# Editing an antibody Fv against a DUF2188 protein

Let's begin with the surface our antibody covers: a short loop carrying a leucine and an aspartate, together with the strands beside it. It belongs to a DUF2188 domain-containing protein from Cupriavidus. None of these binders has been made or tested, so structures and outcomes alike are computed predictions.

The target: MQSRIIRVLPAEHGWTLEFSGLDIKPQRFPTMEAAIAAGWNVARRHQAELHIHRLDGDVHLRSPFGDKQQKPEQ

The starting Fv: VH: EVQLQESGPSLVKPSQTLSLTCSVTGDSITYELWSWIRKFPGNKLEYMGYIRSGGVTYYHPSLKSRISITRDTSKNQYYLQLNSVTTEDTATYYCARGGYQYWGQGTSVTVSS VL: DIVLTQSPATLSVTPGDSVSLSCRASQSVGKYLHWYQQKSHESPRLLIKYTSESLSGIPSRFSGSGSGTDFTLSINSVETEDFGMYFCQQVNSLPLTFGGGTKLEIK

Co-folded model of the target and the binder:
């Protein structure tokens, strides 16, 4: 039904993590790399999908489950 | 398939508010990132800002005091408001979907007395 | 703001020539650079994303290379439909910024 999704999102002065389907408050980071690293750790813990939103609006998806785990690249 | 189209006035007087609409078909504006870009005379492009999922906005710092980007997801439209315009705001205005593969045709706006 | 400087401002060529367009950034943008074509009275058309990634529907004669601060768009064997403006755009840092453009025109 509701998927667990962790979103890395650009903000005016840095990056945020937002959590869908998880009871976790949004978190703020100074860089995309820091937000991705933290988001990936949470995604693995909660078997959630990581959605990385680029500044241009492109979205890269990473999943920590299935046959082959995909660690996000930067 | 995905199509964007700008609409609004072609002439605006100085000190007034420029209001433009971007109408989107073939995709829902509820998700993704939706931008406004303008091209000045002389082929200079300026990224103005965006509205994205959750209604979160970003504005170019030089415009922050007078720009507003809003949306109406039930109409599948998003909007640009630019307050207190001057002749330096004369440009062709484009709306574009994030990833920038899909753009509107552009609408020419002249700011003149 | 990251400034992108495109050169040359104008490039005059004969169809069939191969050309290179330069984009130089005032600070490193990694691979986060896009190239656009814009013909008269048209909207920009994305040619290359992230320095060198091709897109469906874009002729293979367009290719991109570079990294950091120096980027190149190459057009192998220019065709008549290729004349127009070319812009680079950095997507590394907000605000997103564009270069001033290179006009590709018939000699």
């Amino acid at each position: 039904m509701q998927s667990r999704i962790i979103r890395v999102l650009p903000a005016e002065h840095g990056w945020t993590l937002e959590f869908s389907g998880l009871d976790i408050k949004p978190q703020r980071f100074p860089t995309m790399e820091a937000a991705i690293a933290a988001g990936w750790n949470v995604a693995r813990r909660h078997q959630a999908e990581l959605h990385i939103h680029r500044l241009d609006g492109d979205v890269h998806l990473r999943s920590p489950f299935g046959d082959k785990q995909q660690k996000p690249e930067q | 398939e995905v199509q964007l189209q700008e609409s609004g006035p072609s002439l605006v007087k100085p000190s007034q508010t420029l209001s433009l609409t971007c109408s989107v078909t073939g995709d829902s504006i509820t998700y993704e990132l939706w931008s406004w870009i303008r091209k000045f005379p002389g082929n200079k492009l300026e990224y103005m800002g965006y509205i994205r999922s959750g209604g979160v906005t970003y504005y170019h710092p030089s415009l922050k005091s007078r720009i507003s980007i809003t949306r109406d997801t039930s109409k599948n439209q998003y909007y640009l408001q630019l307050n207190s315009v001057t002749t330096e705001d004369t440009a062709t205005y484009y709306c574009a979907r994030g990833g920038y593969q899909y753009w509107g045709q552009g609408t020419s706006v002249t700011v003149s007395s | 703001d990251i400034v992108l400087t495109q050169s040359p401002a104008t490039l005059s060529v004969t169809p069939g020539d191969s050309v290179s367009l330069s984009c130089r950034a005032s600070q490193s943008v990694g691979k986060y650079l896009h190239w656009y074509q814009q013909k008269s009275h048209e909207s920009p058309r994305l040619l290359i994303k992230y320095t060198s990634e091709s897109l469906s529907g874009i002729p293979s004669r367009f290719s991109g290379s570079g990294s950091g601060t120096d980027f190149t768009l190459s057009i192998n064997s220019v065709e008549t439909e290729d004349f127009g403006m070319y812009f680079c755009q950095q997507v590394n840092s907000l605000p997103l910024t564009f270069g001033g453009g290179t006009k590709l025109e018939i000699k």

Binder residues carry H: for the heavy chain or L: for the light, and target residues have no prefix. Numbering is sequential along each chain.

At the start, H:G99, L:H34 and L:Y50 hydrogen-bond to D56, while L:K49 forms a salt bridge with D58. A script chooses the edits, always working from the best design so far.

## L to F at position L:96

Our first edit replaces a leucine that only grazes L55 and D56. The variant ranks better, and we keep it. Phenylalanine rests against both residues, so its larger ring probably fills space that leucine leaves open.

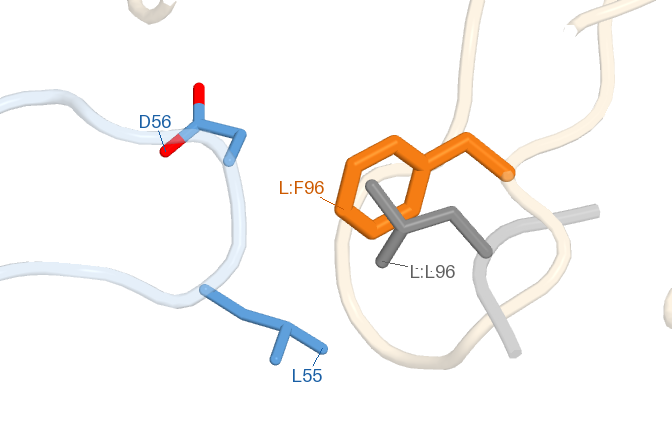
L to F at position L:96 beside L55 and D56, with the old side chain gray, the new one orange and target residues blue. Only one of the repeated predictions is pictured each time, with dashes for its possible hydrogen bonds; the text goes by what most predictions agree on, which may be fewer bonds.

## L to Q at position H:33

This leucine, in the first heavy-chain loop, lies against G57. With glutamine, the predicted effect is positive, and the edit stays. H:Q33 keeps that contact and hydrogen-bonds to the backbone of L55, a likely benefit that leucine's hydrocarbon side chain cannot offer.

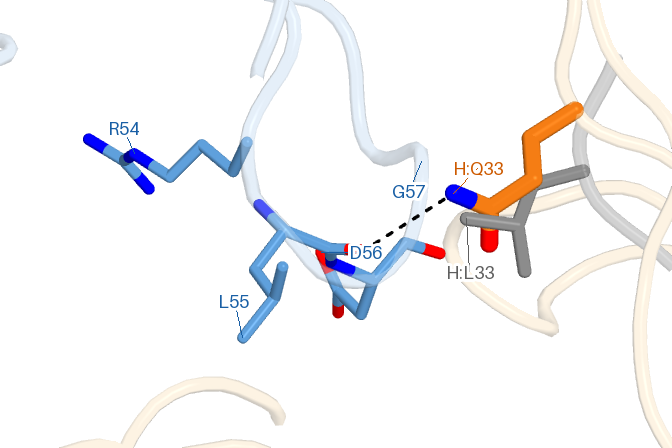
L to Q at position H:33, with target R54, L55, D56 and G57.

## G to N at position H:99

Now consider the third heavy-chain loop, where glycine bonds to D56, backbone to backbone. Asparagine ranks far worse. It leans on D58, and the backbone bond disappears, suggesting that a side chain prevents the close approach glycine allows.

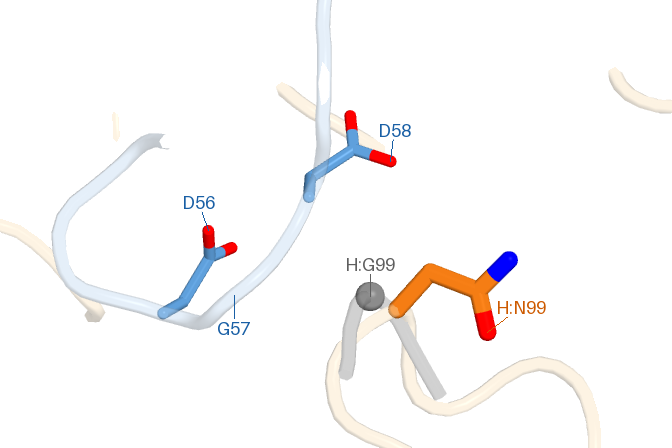
G to N at position H:99, with D56, G57 and D58.

## G to V at position H:99, Y to H at position H:100, Y to L at position L:50

H:G99 bonds to D56, and H:Y100 brushes it. L:Y50 lies across target R54, D56 and D58 and hydrogen-bonds to D56. The combination is predicted to be severely damaging. No reliable pose emerges, so we cannot inspect new contacts or single out an edit.

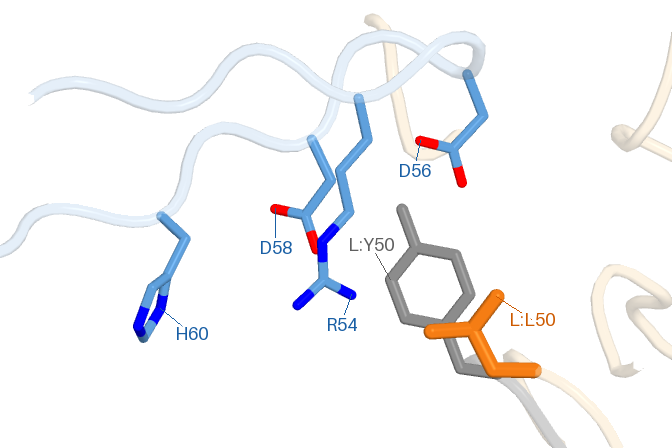
Y to L at position L:50, with target R54, D56, D58 and H60.

## E to S at position H:32, Y to W at position L:32

The glutamate skims H53, G57 and V59, while the tyrosine now has no consistent partner. This pair is predicted to bind better, and both edits carry forward. Tryptophan settles against target R54 and Q74, whereas serine makes no lasting contact. The broad indole ring is a plausible reason, though the edits arrive together.

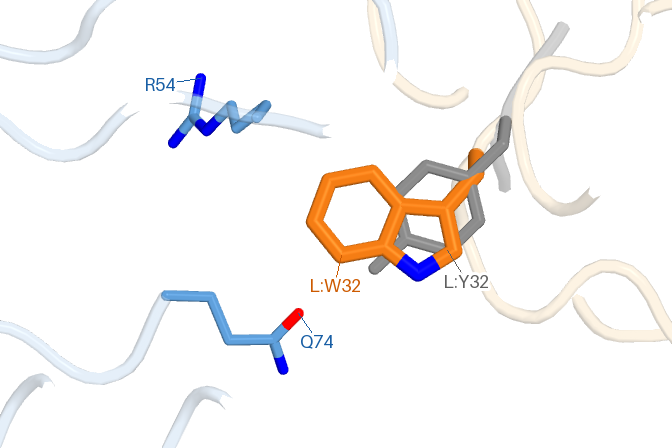
Y to W at position L:32, with target R54 and Q74.

## G to P at position H:99, V to A at position L:91, S to V at position L:93

Going in, glycine holds the D56 backbone, valine sits against D56, and serine grazes L55. The variant ranks far worse. The edited light-chain positions keep their contacts, but proline meets D58 and loses the backbone bond. Its rigid ring and missing amide hydrogen make it a suspect, although its effect is not isolated.

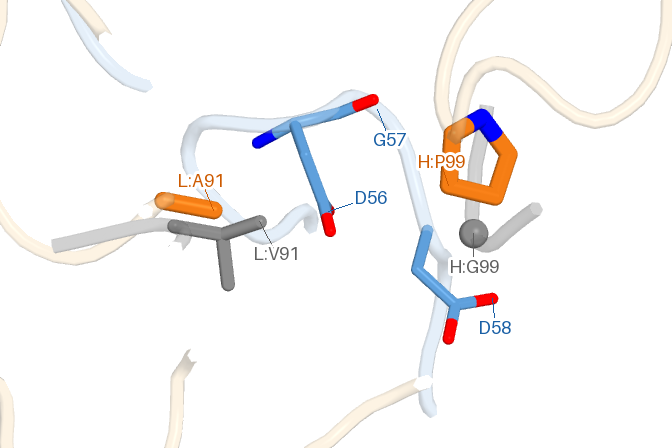
G to P at position H:99 and V to A at position L:91, with D56, G57 and D58.

## R to I at position H:52, G to R at position H:54, H to K at position L:34

H:R52 just reaches P10, H:G54 has no regular partner, and L:H34 hydrogen-bonds to D56. Together these edits are predicted to be advantageous, and all join the best design so far.

Isoleucine covers the nonpolar L9 and P10. The new arginine lies along E18 and P26, while neighbouring H:S53 gains a hydrogen bond to E18. Lysine forms a salt bridge with D56. Each side chain suits its surroundings, so any of them may contribute.

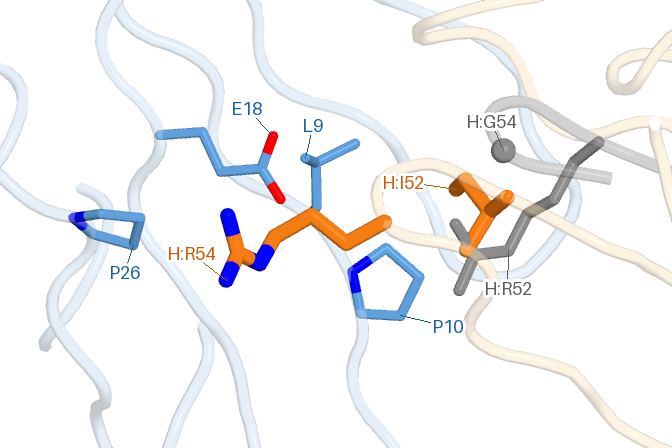
R to I at position H:52 and G to R at position H:54, with L9, P10, E18 and P26.

## I to R at position H:52, W to Y at position L:32

Here the starting residues replace the isoleucine on L9 and P10 and the tryptophan on target R54. The predicted effect is negative. Arginine hydrogen-bonds to the P10 backbone, and tyrosine finds no stable contact. The new bond apparently cannot repay the lost packing and the hydrogen bonds that L:Y50 and L:V91 give up.

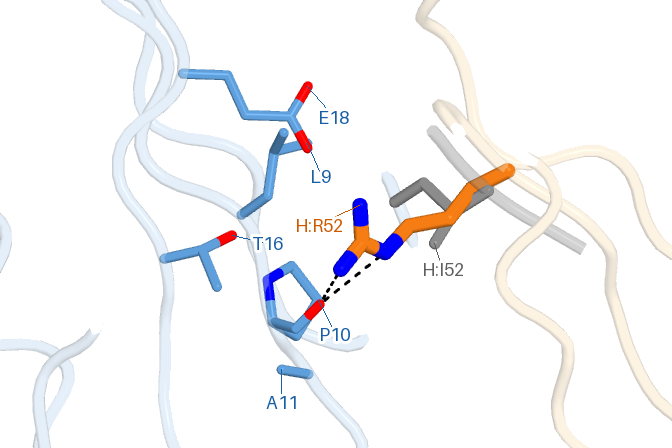
I to R at position H:52, with L9, P10, A11, T16 and E18.

## G to H at position H:99

We return to the glycine bonded to the D56 backbone. With histidine, the Fv is predicted to bind far worse. The new residue hydrogen-bonds to D58 and touches P72, but the D56 bond is gone. Contacts nearby seem a poor substitute for it.

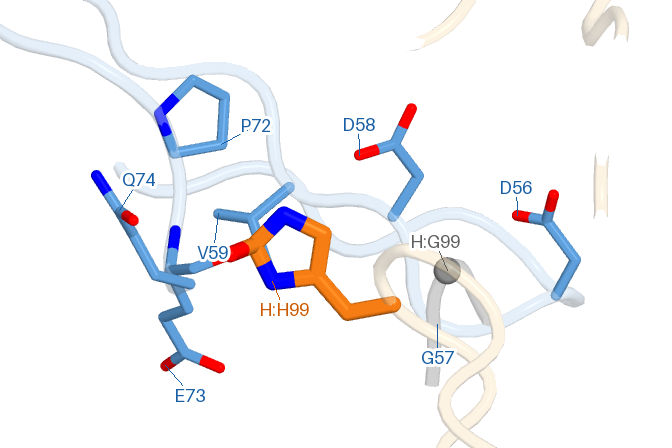
G to H at position H:99, with target residues including D56, D58 and P72.

## S to D at position H:32

This serine has only a glancing contact with H53. Aspartate ranks better, so we carry it forward. It touches H53 and V59 just faintly, and the contacts do not explain the gain.

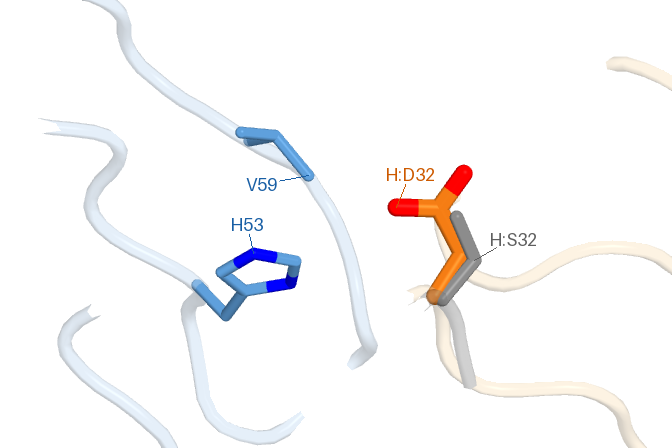
S to D at position H:32, with H53 and V59.

## Q to L at position H:33

Glutamine here bonds to the L55 backbone and rests on G57. Restoring leucine ranks worse. The G57 contact survives while the hydrogen bond vanishes, which supports our earlier reading that the amide is what helps.

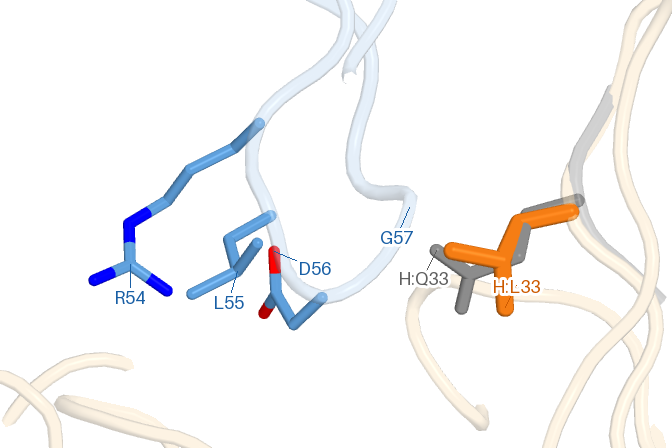
Q to L at position H:33, with target R54, L55, D56 and G57.

## S to G at position L:93

Next is a serine at the fringe of L55. Glycine is predicted to be tolerated, ranking about the same, and we stay with serine. Contact with L55 remains faint, so this side chain probably matters little. Elsewhere, H:Q101 and H:Y102 pick up E73 without evident benefit.

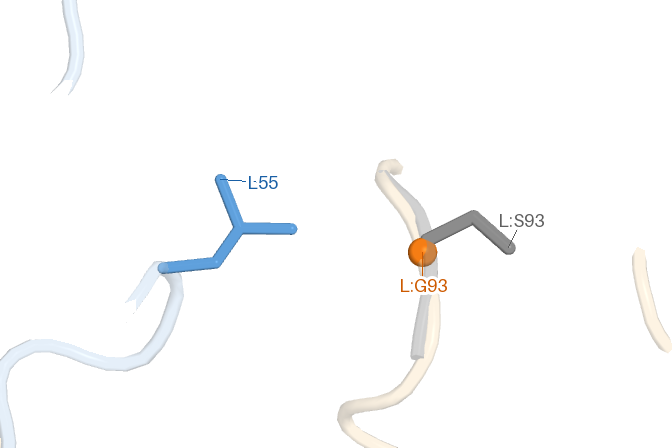
S to G at position L:93, with L55.

## K to R at position L:34

The lysine forms a salt bridge with D56. For arginine, the predicted effect is strongly negative. It pairs with both D56 and D58, but L:Y50 loses its hold on target R54 and D56. The charge is unchanged, so the bulkier tip may be disturbing that tyrosine.

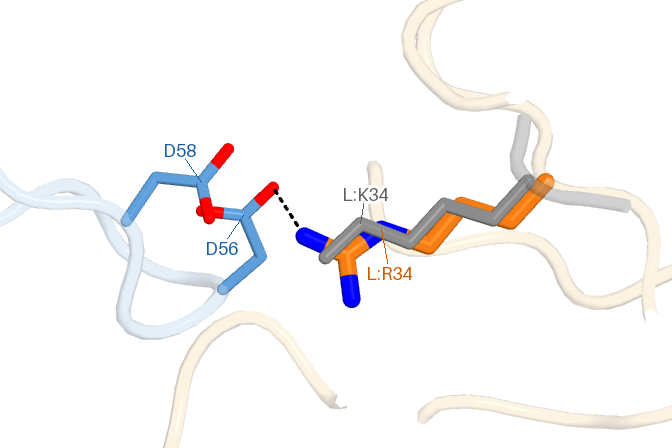
K to R at position L:34, with D56 and D58.

## K to G at position L:34, L to K at position L:94

Beforehand, lysine pairs with D56 and leucine nestles against L55. This variant ranks far worse, and its placement on the target is uncertain. Removing a salt bridge and putting a charge beside a nonpolar residue could both be costly.

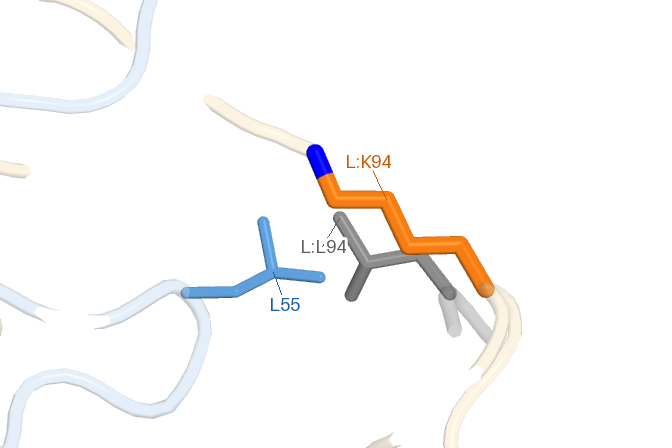
L to K at position L:94 beside L55, with the variant laid onto the earlier design's pose.

## G to Q at position H:99

Glutamine now takes the place of the glycine that bonds to D56. The edit is predicted to be highly damaging. The backbone bond moves to G57, and glutamine lies against V59. Making room for a side chain appears to shift how the partners meet.

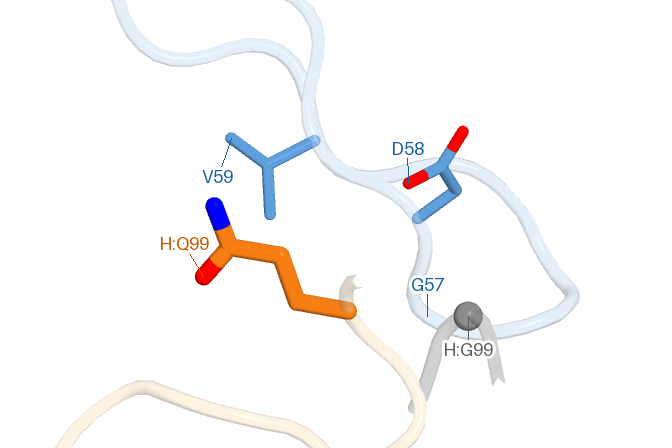
G to Q at position H:99, with G57, D58 and V59 and the old binder laid onto the new pose.

## Q to E at position H:33, L to F at position L:94

Both old residues engage L55: leucine sits against it, and glutamine bonds to its backbone while touching G57. The variant is predicted to bind much worse, with no dependable pose. Charged glutamate cannot donate glutamine's hydrogen bond, and phenylalanine may crowd L55, but both explanations are conjecture.

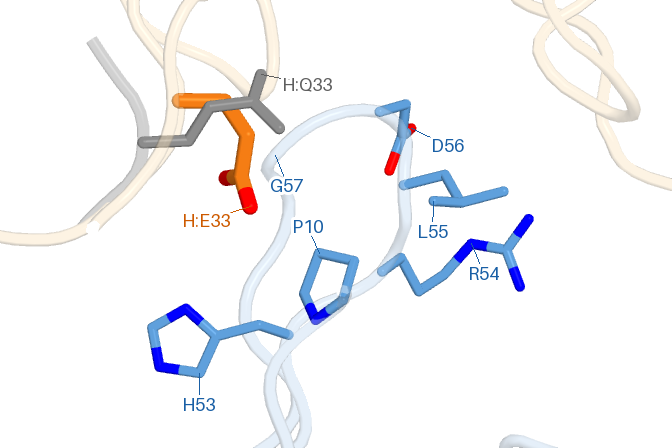
Q to E at position H:33, with P10 and target H53 through G57.

## G to Y at position H:98

This glycine lightly brushes D56, G57 and D58. Tyrosine ranks far worse. It presses against D56, and neighbouring H:G99 loses its backbone bond, probably because the ring wedges the backbones apart.

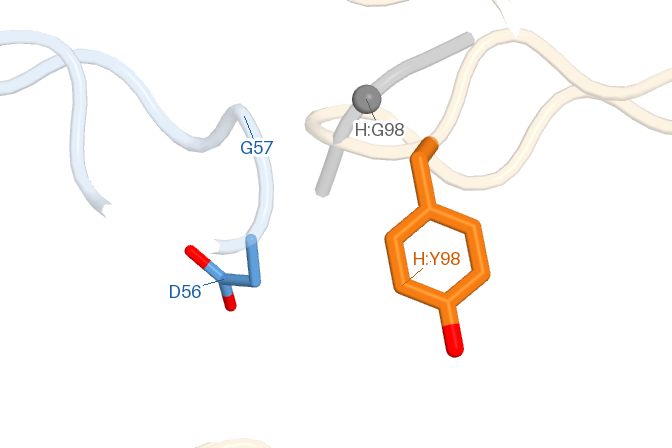
G to Y at position H:98, with D56 and G57.

## The resulting design

The best design overall is the variant that introduces H:D32, and it ranks far better than the start. It also carries H:Q33, H:I52, H:R54, L:W32, L:K34 and L:F96. Its interface is predicted with confidence and includes a salt bridge from H:R54 to E18.

Its sequence: VH: EVQLQESGPSLVKPSQTLSLTCSVTGDSITYDQWSWIRKFPGNKLEYMGYIISRGVTYYHPSLKSRISITRDTSKNQYYLQLNSVTTEDTATYYCARGGYQYWGQGTSVTVSS VL: DIVLTQSPATLSVTPGDSVSLSCRASQSVGKWLKWYQQKSHESPRLLIKYTSESLSGIPSRFSGSGSGTDFTLSINSVETEDFGMYFCQQVNSLPFTFGGGTKLEIK

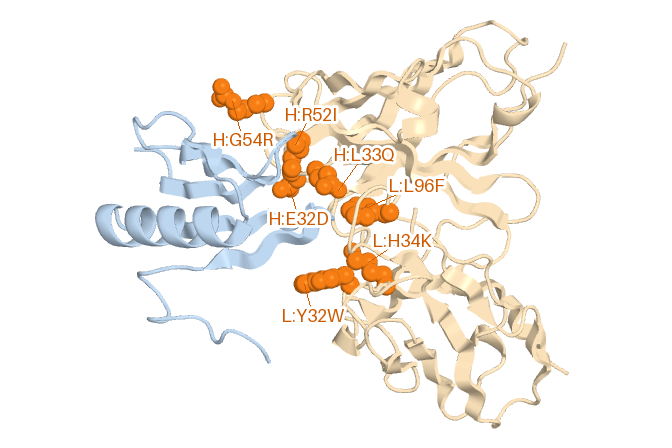
The whole final complex, with the target pale blue, the binder pale orange and side chains that differ from the start as orange spheres.

## What this target wants

The predictions favor a close fit around L55 and D56. For D56, that means glycine at H:99 for the backbone bond, lysine at L:34 for the charge, and L:Y50 alongside, with L:K49 pairing with nearby D58. For L55, they favor an amide at H:33 to meet the backbone, and nonpolar packing from L:L94 and L:F96.

Farther out, the favored design puts a hydrophobic H:I52 over L9 and P10, a positive H:R54 by E18, and a broad aromatic L:W32 against target R54, though these are only assessed in combinations. Aspartate is preferred to serine at H:32, for reasons that remain unclear.

Above all, the predictions advise against adding bulk at H:98 or H:99, or exchanging lysine for arginine at L:34. Such edits can make attractive new contacts, but each costs an existing hold on D56.